The target is a DUF3859 domain-containing protein from Pseudomonadota, possibly a single domain of the full protein. The site is formed mostly by loops, with exposed aromatic side chains set among acidic ones, and the binder is an 85-residue minibinder.

Target sequence: MQPLQRFALEKHRGPYEQWPMRTRVIVDGVLHPTLAIPGYELLRQYQTDLGFVLITNYDCPFEEAVSITLVAPDLSRAISTGTVGAAYYTFWLDDVEWIDANHFRLTCEDAAGDWLVTLRARHIPVLSPAVFIKRRVAPPTQPAA

Starting binder: GFKLSKEEIYAAYDRKVERVVRRYRASGGSSASSSSNEVRIPNFDEKTGKRYVIVVPVDPNFSDAELFQKIRRAVRADFEERLRR

Here is the predicted structure of the unmutated complex.
Amino acid sequence: MQPLQRFALEKHRGPYEQWPMRTRVIVDGVLHPTLAIPGYELLRQYQTDLGFVLITNYDCPFEEAVSITLVAPDLSRAISTGTVGAAYYTFWLDDVEWIDANHFRLTCEDAAGDWLVTLRARHIPVLSPAVFIKRRVAPPTQPAA
Amino acid sequence: GFKLSKEEIYAAYDRKVERVVRRYRASGGSSASSSSNEVRIPNFDEKTGKRYVIVVPVDPNFSDAELFQKIRRAVRADFEERLRR
Repeated sequence: MQPLQRFALEKHRGPYEQWPMRTRVIVDGVLHPTLAIPGYELLRQYQTDLGFVLITNYDCPFEEAVSITLVAPDLSRAISTGTVGAAYYTFWLDDVEWIDANHFRLTCEDAAGDWLVTLRARHIPVLSPAVFIKRRVAPPTQPAA
Repeated sequence: GFKLSKEEIYAAYDRKVERVVRRYRASGGSSASSSSNEVRIPNFDEKTGKRYVIVVPVDPNFSDAELFQKIRRAVRADFEERLRR
């Protein structure tokens, strides 16, 4: 995996209340004709052997969630999206640490533990998603950085 | 059900309010969504699926403490309303 600066998100216009949930992607300065992903701010972007991993949020200071989208290598579609979120909780992305080519740790500010994100080459939509997220609650003896 | 008490949620919110104040001051009281007389805070109600904006009237002459308290009050009122619905 390799960090990128290739992607951006189109800015929505008009009242925030009326924005669609998905945002069209800008690739190398050019608005992609069809590709759209969840979120309003692009926080991280990576190239992997399975495609592009785009990590976004919604810029909601008090009800924030993190979305992880795997985009096909040819940019034709979003293969899978996983989400770190819960009602009445705020998950601000803190860190992304890659463990190997298909696994990374995700941490959030003021949240105990971490999330293990697994990218799967072989997947079955809904039943075995290409972006799989497992929360791991850290023991109380390990403070968040 | 909630695993955090209201008091614990409010303490966490106070840290977020500090962040909102810092961002507003760094912008000089003017941004795409806020102005010298108004702080606009995007939010989301997960249960209803509605995006909305908390609108906080402010004064350009507020101290940081006054601004903090005004925003804090608005955010807590909004949270209480979301719990009631």

The structures are computed, not measured, and so is every verdict on whether a swap strengthens, weakens or maintains binding. Swaps are always in the binder, and each design is compared with the baseline, the best design up to that point.

The first design, Tyr52Arg/Val75Thr, is predicted to be very harmful. No reliable binding pose emerges. Binder Tyr52 only grazes the target's Tyr16 and Glu17, while Val75, in the second helix, rests against the target's Phe62. A hydroxyl may sit poorly beside that ring, but either swap could be responsible.

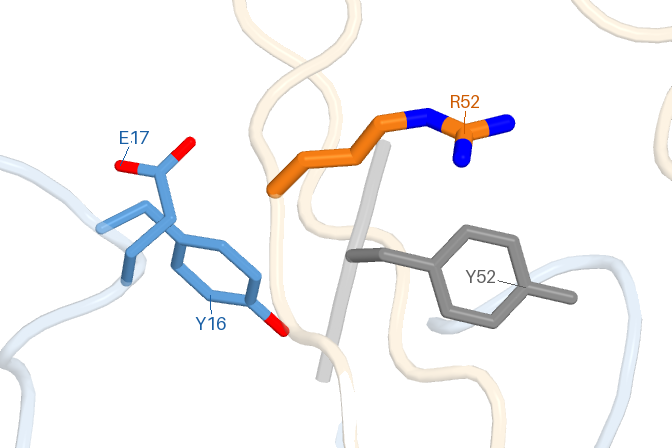
Tyr52Arg near the target's Tyr16 and Glu17, with the old side chain gray, the new one orange and target residues blue. Throughout, dashed lines are the polar contacts of just the one model drawn; some don't hold up in repeat predictions, and the text doesn't count them.

Arg82His, also in the second helix, is predicted to do serious harm. The arginine forms a salt bridge with the target's Glu63. Histidine, shorter and mostly neutral, probably cannot stand in, and the pose becomes uncertain.

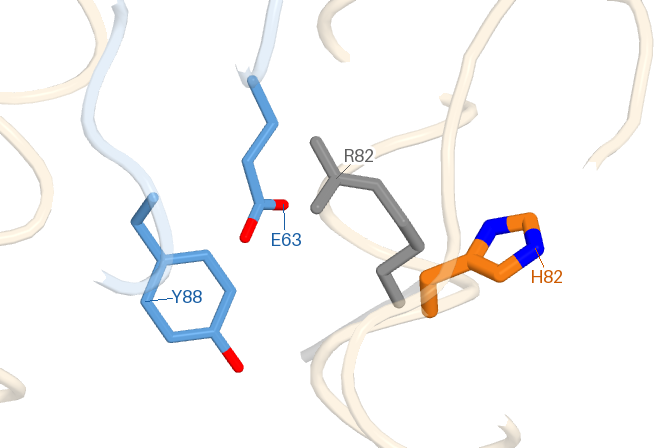
Arg82His with the target's Glu63 and Tyr88.

Gly1Gln/Val17Leu/Glu46Leu/Tyr52Phe is predicted to be helpful and becomes the baseline. Binder Glu46, in a loop, lay near the like-charged target Glu63. Leucine gives up contact with the target's Ala87 but packs against Ala65, Gly85 and Ala86, and makes a backbone hydrogen bond to Glu63. The other swapped positions keep their roles, with Leu17 still on the target's Phe62, while binder Phe2 gains the target's Tyr89, Phe91 and Arg135. Relieved repulsion is a plausible explanation, though no swap is tested alone.

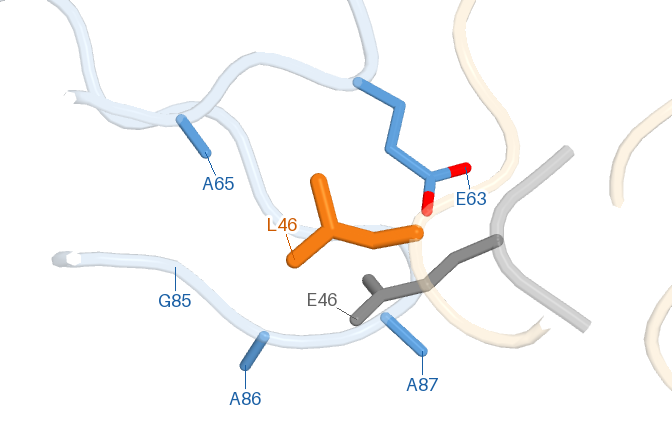
Glu46Leu with the target's Glu63, Ala65, Gly85, Ala86 and Ala87.

For Tyr13Phe, in the first helix, the prediction is strongly harmful. The ring still meets the target's Phe62, but the hydrogen bond to the backbone of target Tyr88 disappears, and binder Phe2 lets go of the target's Tyr89 and Phe91. The hydroxyl seems to help hold the binder against that loop.

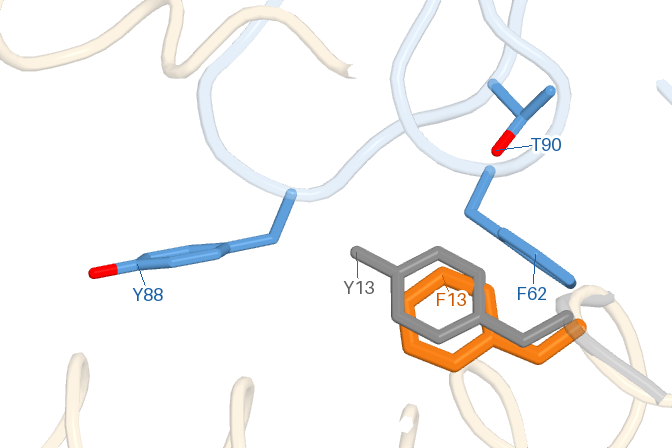
Tyr13Phe with the target's Phe62, Tyr88 and Thr90.

Lys16Asn/Asn43Glu is predicted to be very harmful. Binder Lys16, in the first helix, lies along the target's Phe62, Thr90 and Trp92 and pairs with Glu109 and Asp110. Asparagine trades those salt bridges for hydrogen bonds to the target's Pro61 backbone and Trp92. In the first strand, Glu43 keeps a hydrogen bond to the target's Glu63 backbone and adds others nearby. However, binder Leu4, Ile9 and Tyr13 lose links to the target's Tyr88 and Tyr89, which may outweigh the gains.

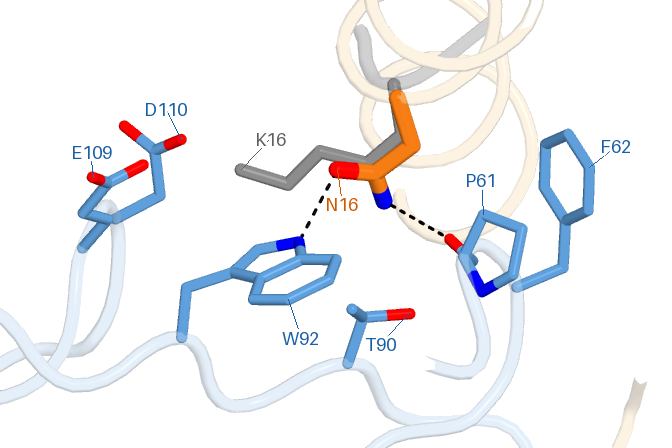
Lys16Asn with the target's Pro61, Phe62, Thr90, Trp92, Glu109 and Asp110.

Heavy harm is predicted for Lys16Phe/Leu46Ala, which has no dependable pose. A rigid ring replaces the flexible lysine, and alanine probably covers less of the target's Ala65 and Ala86. Their effects cannot be separated here.

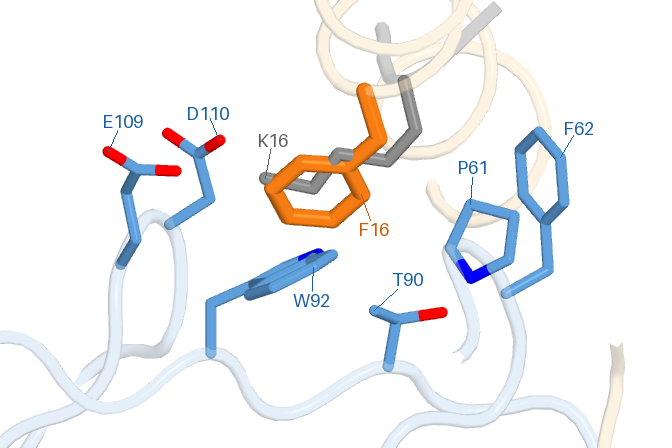
Lys16Phe with the target's Pro61, Phe62, Thr90, Trp92, Glu109 and Asp110.

Phe2Glu/Tyr13Leu/Lys16Glu/Arg23Gly is predicted to be severely harmful. Glu2 gains a salt bridge to the target's Arg135 but abandons Tyr89 and Phe91, and Leu13 cannot bond to the target's Tyr88 backbone. Glu16 hydrogen-bonds to the target's Thr90 and Trp92, yet brings negative charge toward an acidic patch. Binder Arg23 had little contact to lose. The missing tyrosine hydroxyl is a suspect, since its removal alone was costly.

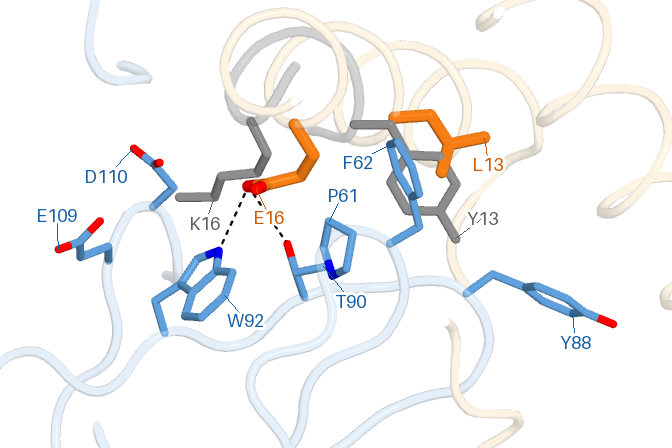
Lys16Glu and Tyr13Leu with the target's Pro61, Phe62, Tyr88, Thr90, Trp92, Glu109 and Asp110.

On its own, Lys16Tyr is predicted to be very harmful, leaving no trustworthy pose. Together with the phenylalanine result, this suggests that a ring fits badly among the target's Phe62, Thr90 and Trp92.

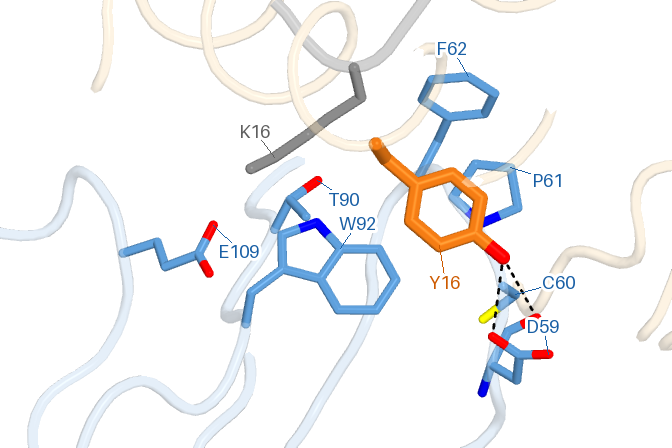
Lys16Tyr with the target's Asp59, Cys60, Pro61, Phe62, Thr90, Trp92 and Glu109.

Lys16Tyr/Leu17Ala/Arg19Val/Val75Met also carries a prediction of major harm, again without a settled pose. It alters the binder's packing around the target's Phe62 and removes the arginine that pairs with target Glu109. Lys16Tyr could account for the result alone, so little is learned about the rest.

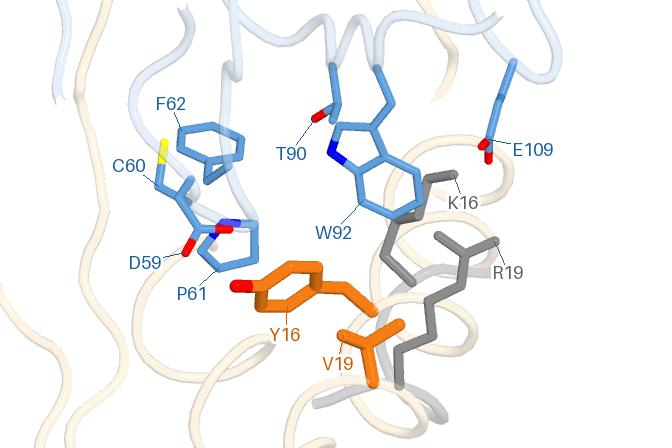
Lys16Tyr and Arg19Val with the target's Asp59, Cys60, Pro61, Phe62, Thr90, Trp92 and Glu109.

Phe2Gln/Lys3Tyr/Ile9Phe/Leu83Tyr is predicted to be highly harmful. In the baseline, binder Phe2 and Ile9 press on the target's Tyr89, Lys3 brushes it, and Leu83 lies against target Tyr88. Reshaping so much around these rings may be why no convincing pose remains.

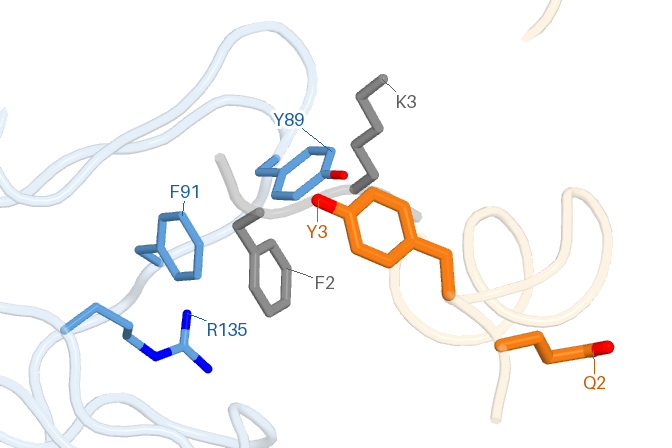
Phe2Gln and Lys3Tyr, with the variant laid onto the earlier pose, near the target's Tyr89, Phe91 and Arg135.

Arg15His/Asn43Ala/Phe44Met/Lys47Glu is predicted to be very harmful. His15 loses the salt bridge to the target's Asp110, and Ala43 loses the hydrogen bond to its Glu63 backbone. Met44 keeps the packing on target Met21 and Tyr58 and adds backbone bonds, while Glu47 bonds to target Tyr88. Those gains apparently fall short, especially as binder Ile9, Tyr13 and Val20 also shed contacts.

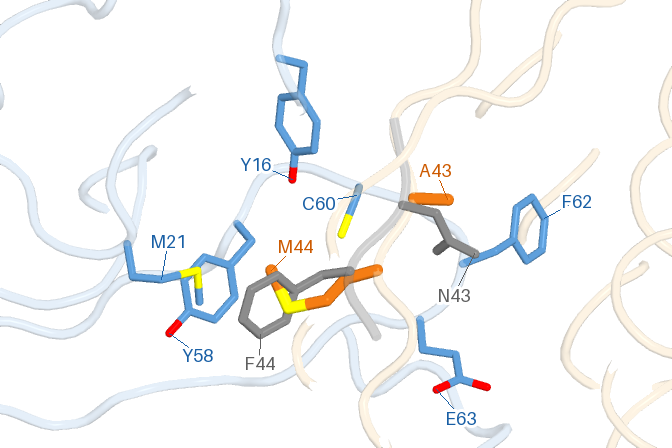
Phe44Met and Asn43Ala with the target's Tyr16, Met21, Tyr58, Cys60, Phe62 and Glu63.

The single swap Asn43Gly is predicted to cause considerable harm. The hydrogen bond to the target's Glu63 backbone goes, and binder Val20 leaves target Phe62, although binder Pro42 and Phe44 pick up contacts. A polar side chain here probably fastens the strand to the target's loop, and glycine may also loosen the strand itself.

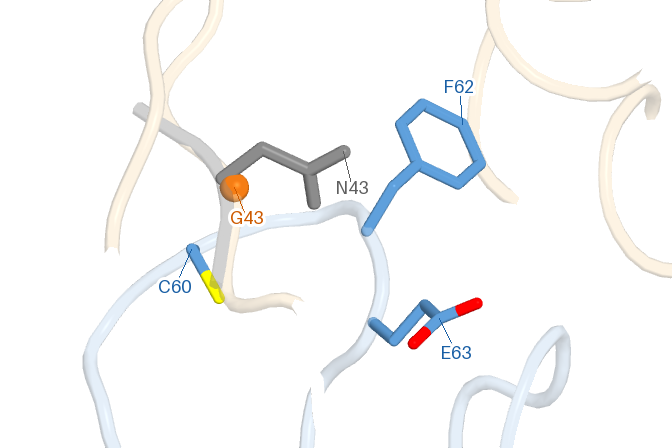
Asn43Gly with the target's Cys60, Phe62 and Glu63.

With Asn43Gly/Phe44Val/Lys47Ile/Arg82Ala, the prediction is again severely harmful, and the pose is unresolved. The design strips two side chains that engage the target's Glu63 and shrinks the one against Met21 and Tyr58. Positions 43 and 82 have each proved sensitive alone.

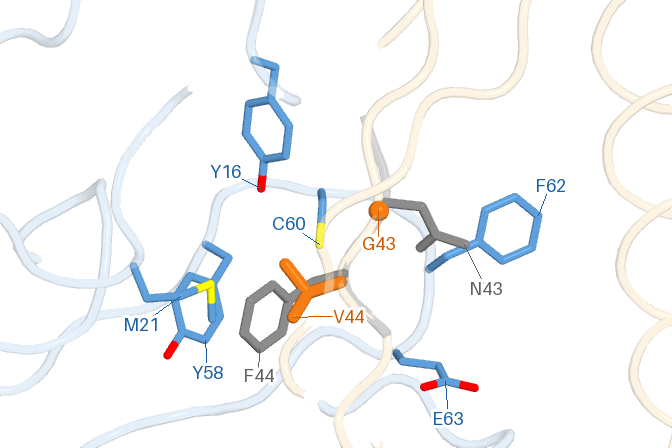
Phe44Val and Asn43Gly with the target's Tyr16, Met21, Tyr58, Cys60, Phe62 and Glu63.

Phe2Trp is predicted to be harmless, with no real gain, so the baseline stands. Tryptophan keeps packing on the target's Tyr89 and Arg135 but loses Phe91 and the backbone bond to Tyr89. The N-terminal loop seems to have room for a larger ring.

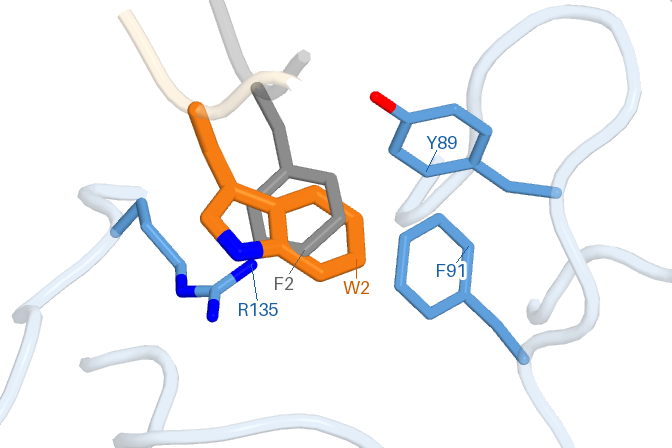
Phe2Trp with the target's Tyr89, Phe91 and Arg135.

Arg82Gln is predicted to be very harmful. In this baseline the arginine both pairs with the target's Glu63 and lies against Tyr88. Glutamine, like histidine, yields no credible pose, which suggests that polarity cannot replace arginine's charge and reach.

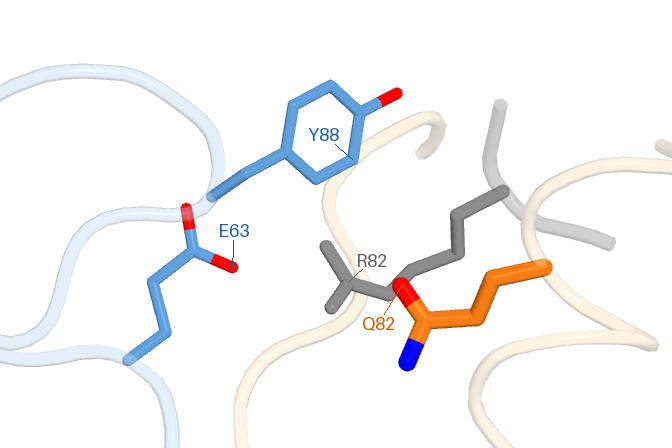
Arg82Gln with the target's Glu63 and Tyr88.

Phe44Tyr comes out as harmless in the prediction and is not kept. Either ring packs against the target's Met21 and Tyr58, and the hydroxyl finds no evident partner. Binder Phe2 slips off target Arg135 at no apparent cost.

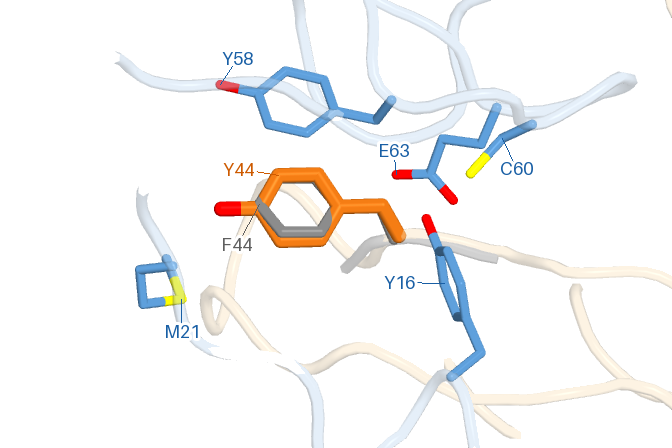
Phe44Tyr with the target's Tyr16, Met21, Tyr58, Cys60 and Glu63.

Arg51Pro, in the second strand, is predicted to be helpful and is carried forward. Arginine hydrogen-bonded to the target's Tyr40 and Trp19 backbone. Proline gives up those bonds and packs against target Tyr16, Glu17, Trp19 and Tyr40, while binder Tyr13, Pro42 and Phe44 gain packing of their own. A compact, rigid residue may let the surfaces settle closer.

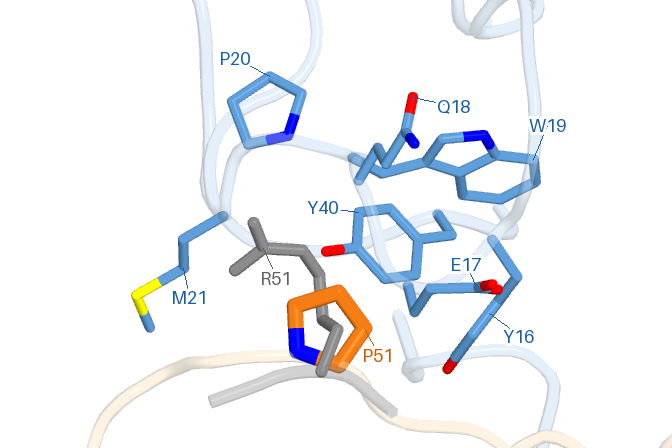
Arg51Pro with the target's Tyr16, Glu17, Trp19, Met21 and Tyr40.

Phe2Leu is predicted to be harmless, and the baseline is unchanged. By now the phenylalanine only skims the target's Arg135, and leucine settles on target Tyr88 instead. This position appears to accept varied hydrophobic side chains.

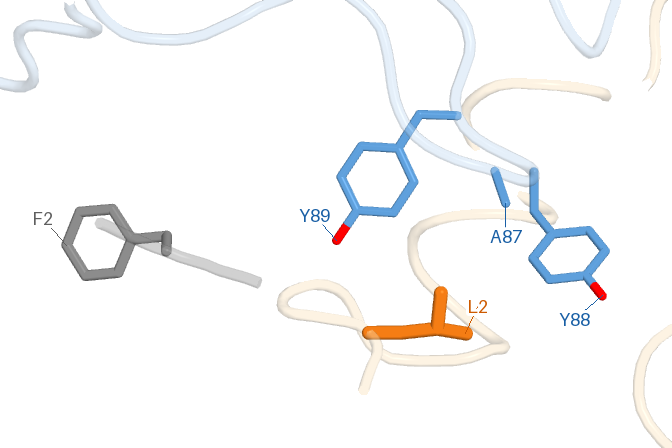
Phe2Leu, with the old binder laid onto the new pose, near the target's Ala87, Tyr88 and Tyr89.

Lys16Gln/Asn43Glu is predicted to be helpful and is adopted. Gln16 packs on the target's Pro61, Phe62 and Thr90 without lysine's salt bridges, so those are evidently dispensable here. Glu43 hydrogen-bonds to the backbone of target Phe62 and Glu63, despite the like charge nearby, and its own backbone bonds to target Tyr16. The contrast with Lys16Asn/Asn43Glu may reflect glutamine's extra length, but Pro51 has arrived in between, and neither swap is isolated.

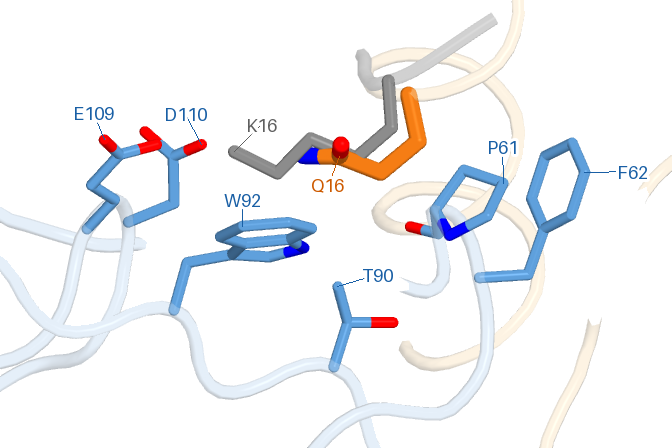
Lys16Gln with the target's Pro61, Phe62, Thr90, Trp92, Glu109 and Asp110.

That design is the best overall, with a confidently modelled interface and predicted binding far better than at the start. It carries Gly1Gln/Lys16Gln/Val17Leu/Asn43Glu/Glu46Leu/Arg51Pro/Tyr52Phe.

Final binder: QFKLSKEEIYAAYDRQLERVVRRYRASGGSSASSSSNEVRIPEFDLKTGKPFVIVVPVDPNFSDAELFQKIRRAVRADFEERLRR

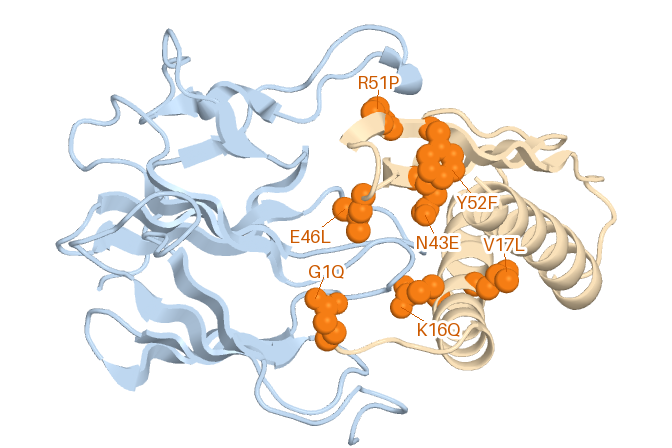
The final complex, with the target pale blue, the binder pale orange and side chains that differ from the start as orange spheres.

The predictions favor a binder that surrounds the target's Phe62 with hydrophobic side chains, here Tyr13, Leu17, Val20, Ile41 and Val75, and covers the target's Tyr88 and Tyr89 with Leu4, Ile9, Phe79 and Leu83. The clearest polar needs are binder Tyr13 for the target's Tyr88 backbone, Arg82 for its Glu63 side chain, and asparagine or glutamate at 43 for its Glu63 backbone. Binder Arg15 and Arg19 complement the target's Asp110 and Glu109, though neither is tested alone.

Binder position 16 does best with a long, flexible lysine or glutamine, 51 with proline, and 46 with leucine, at least in combination. Position 44 takes phenylalanine or tyrosine, and position 2 tolerates several large hydrophobic residues. The predictions argue against a ring at 16, glycine at 43, losing the hydroxyl at 13, or replacing the arginine at 82.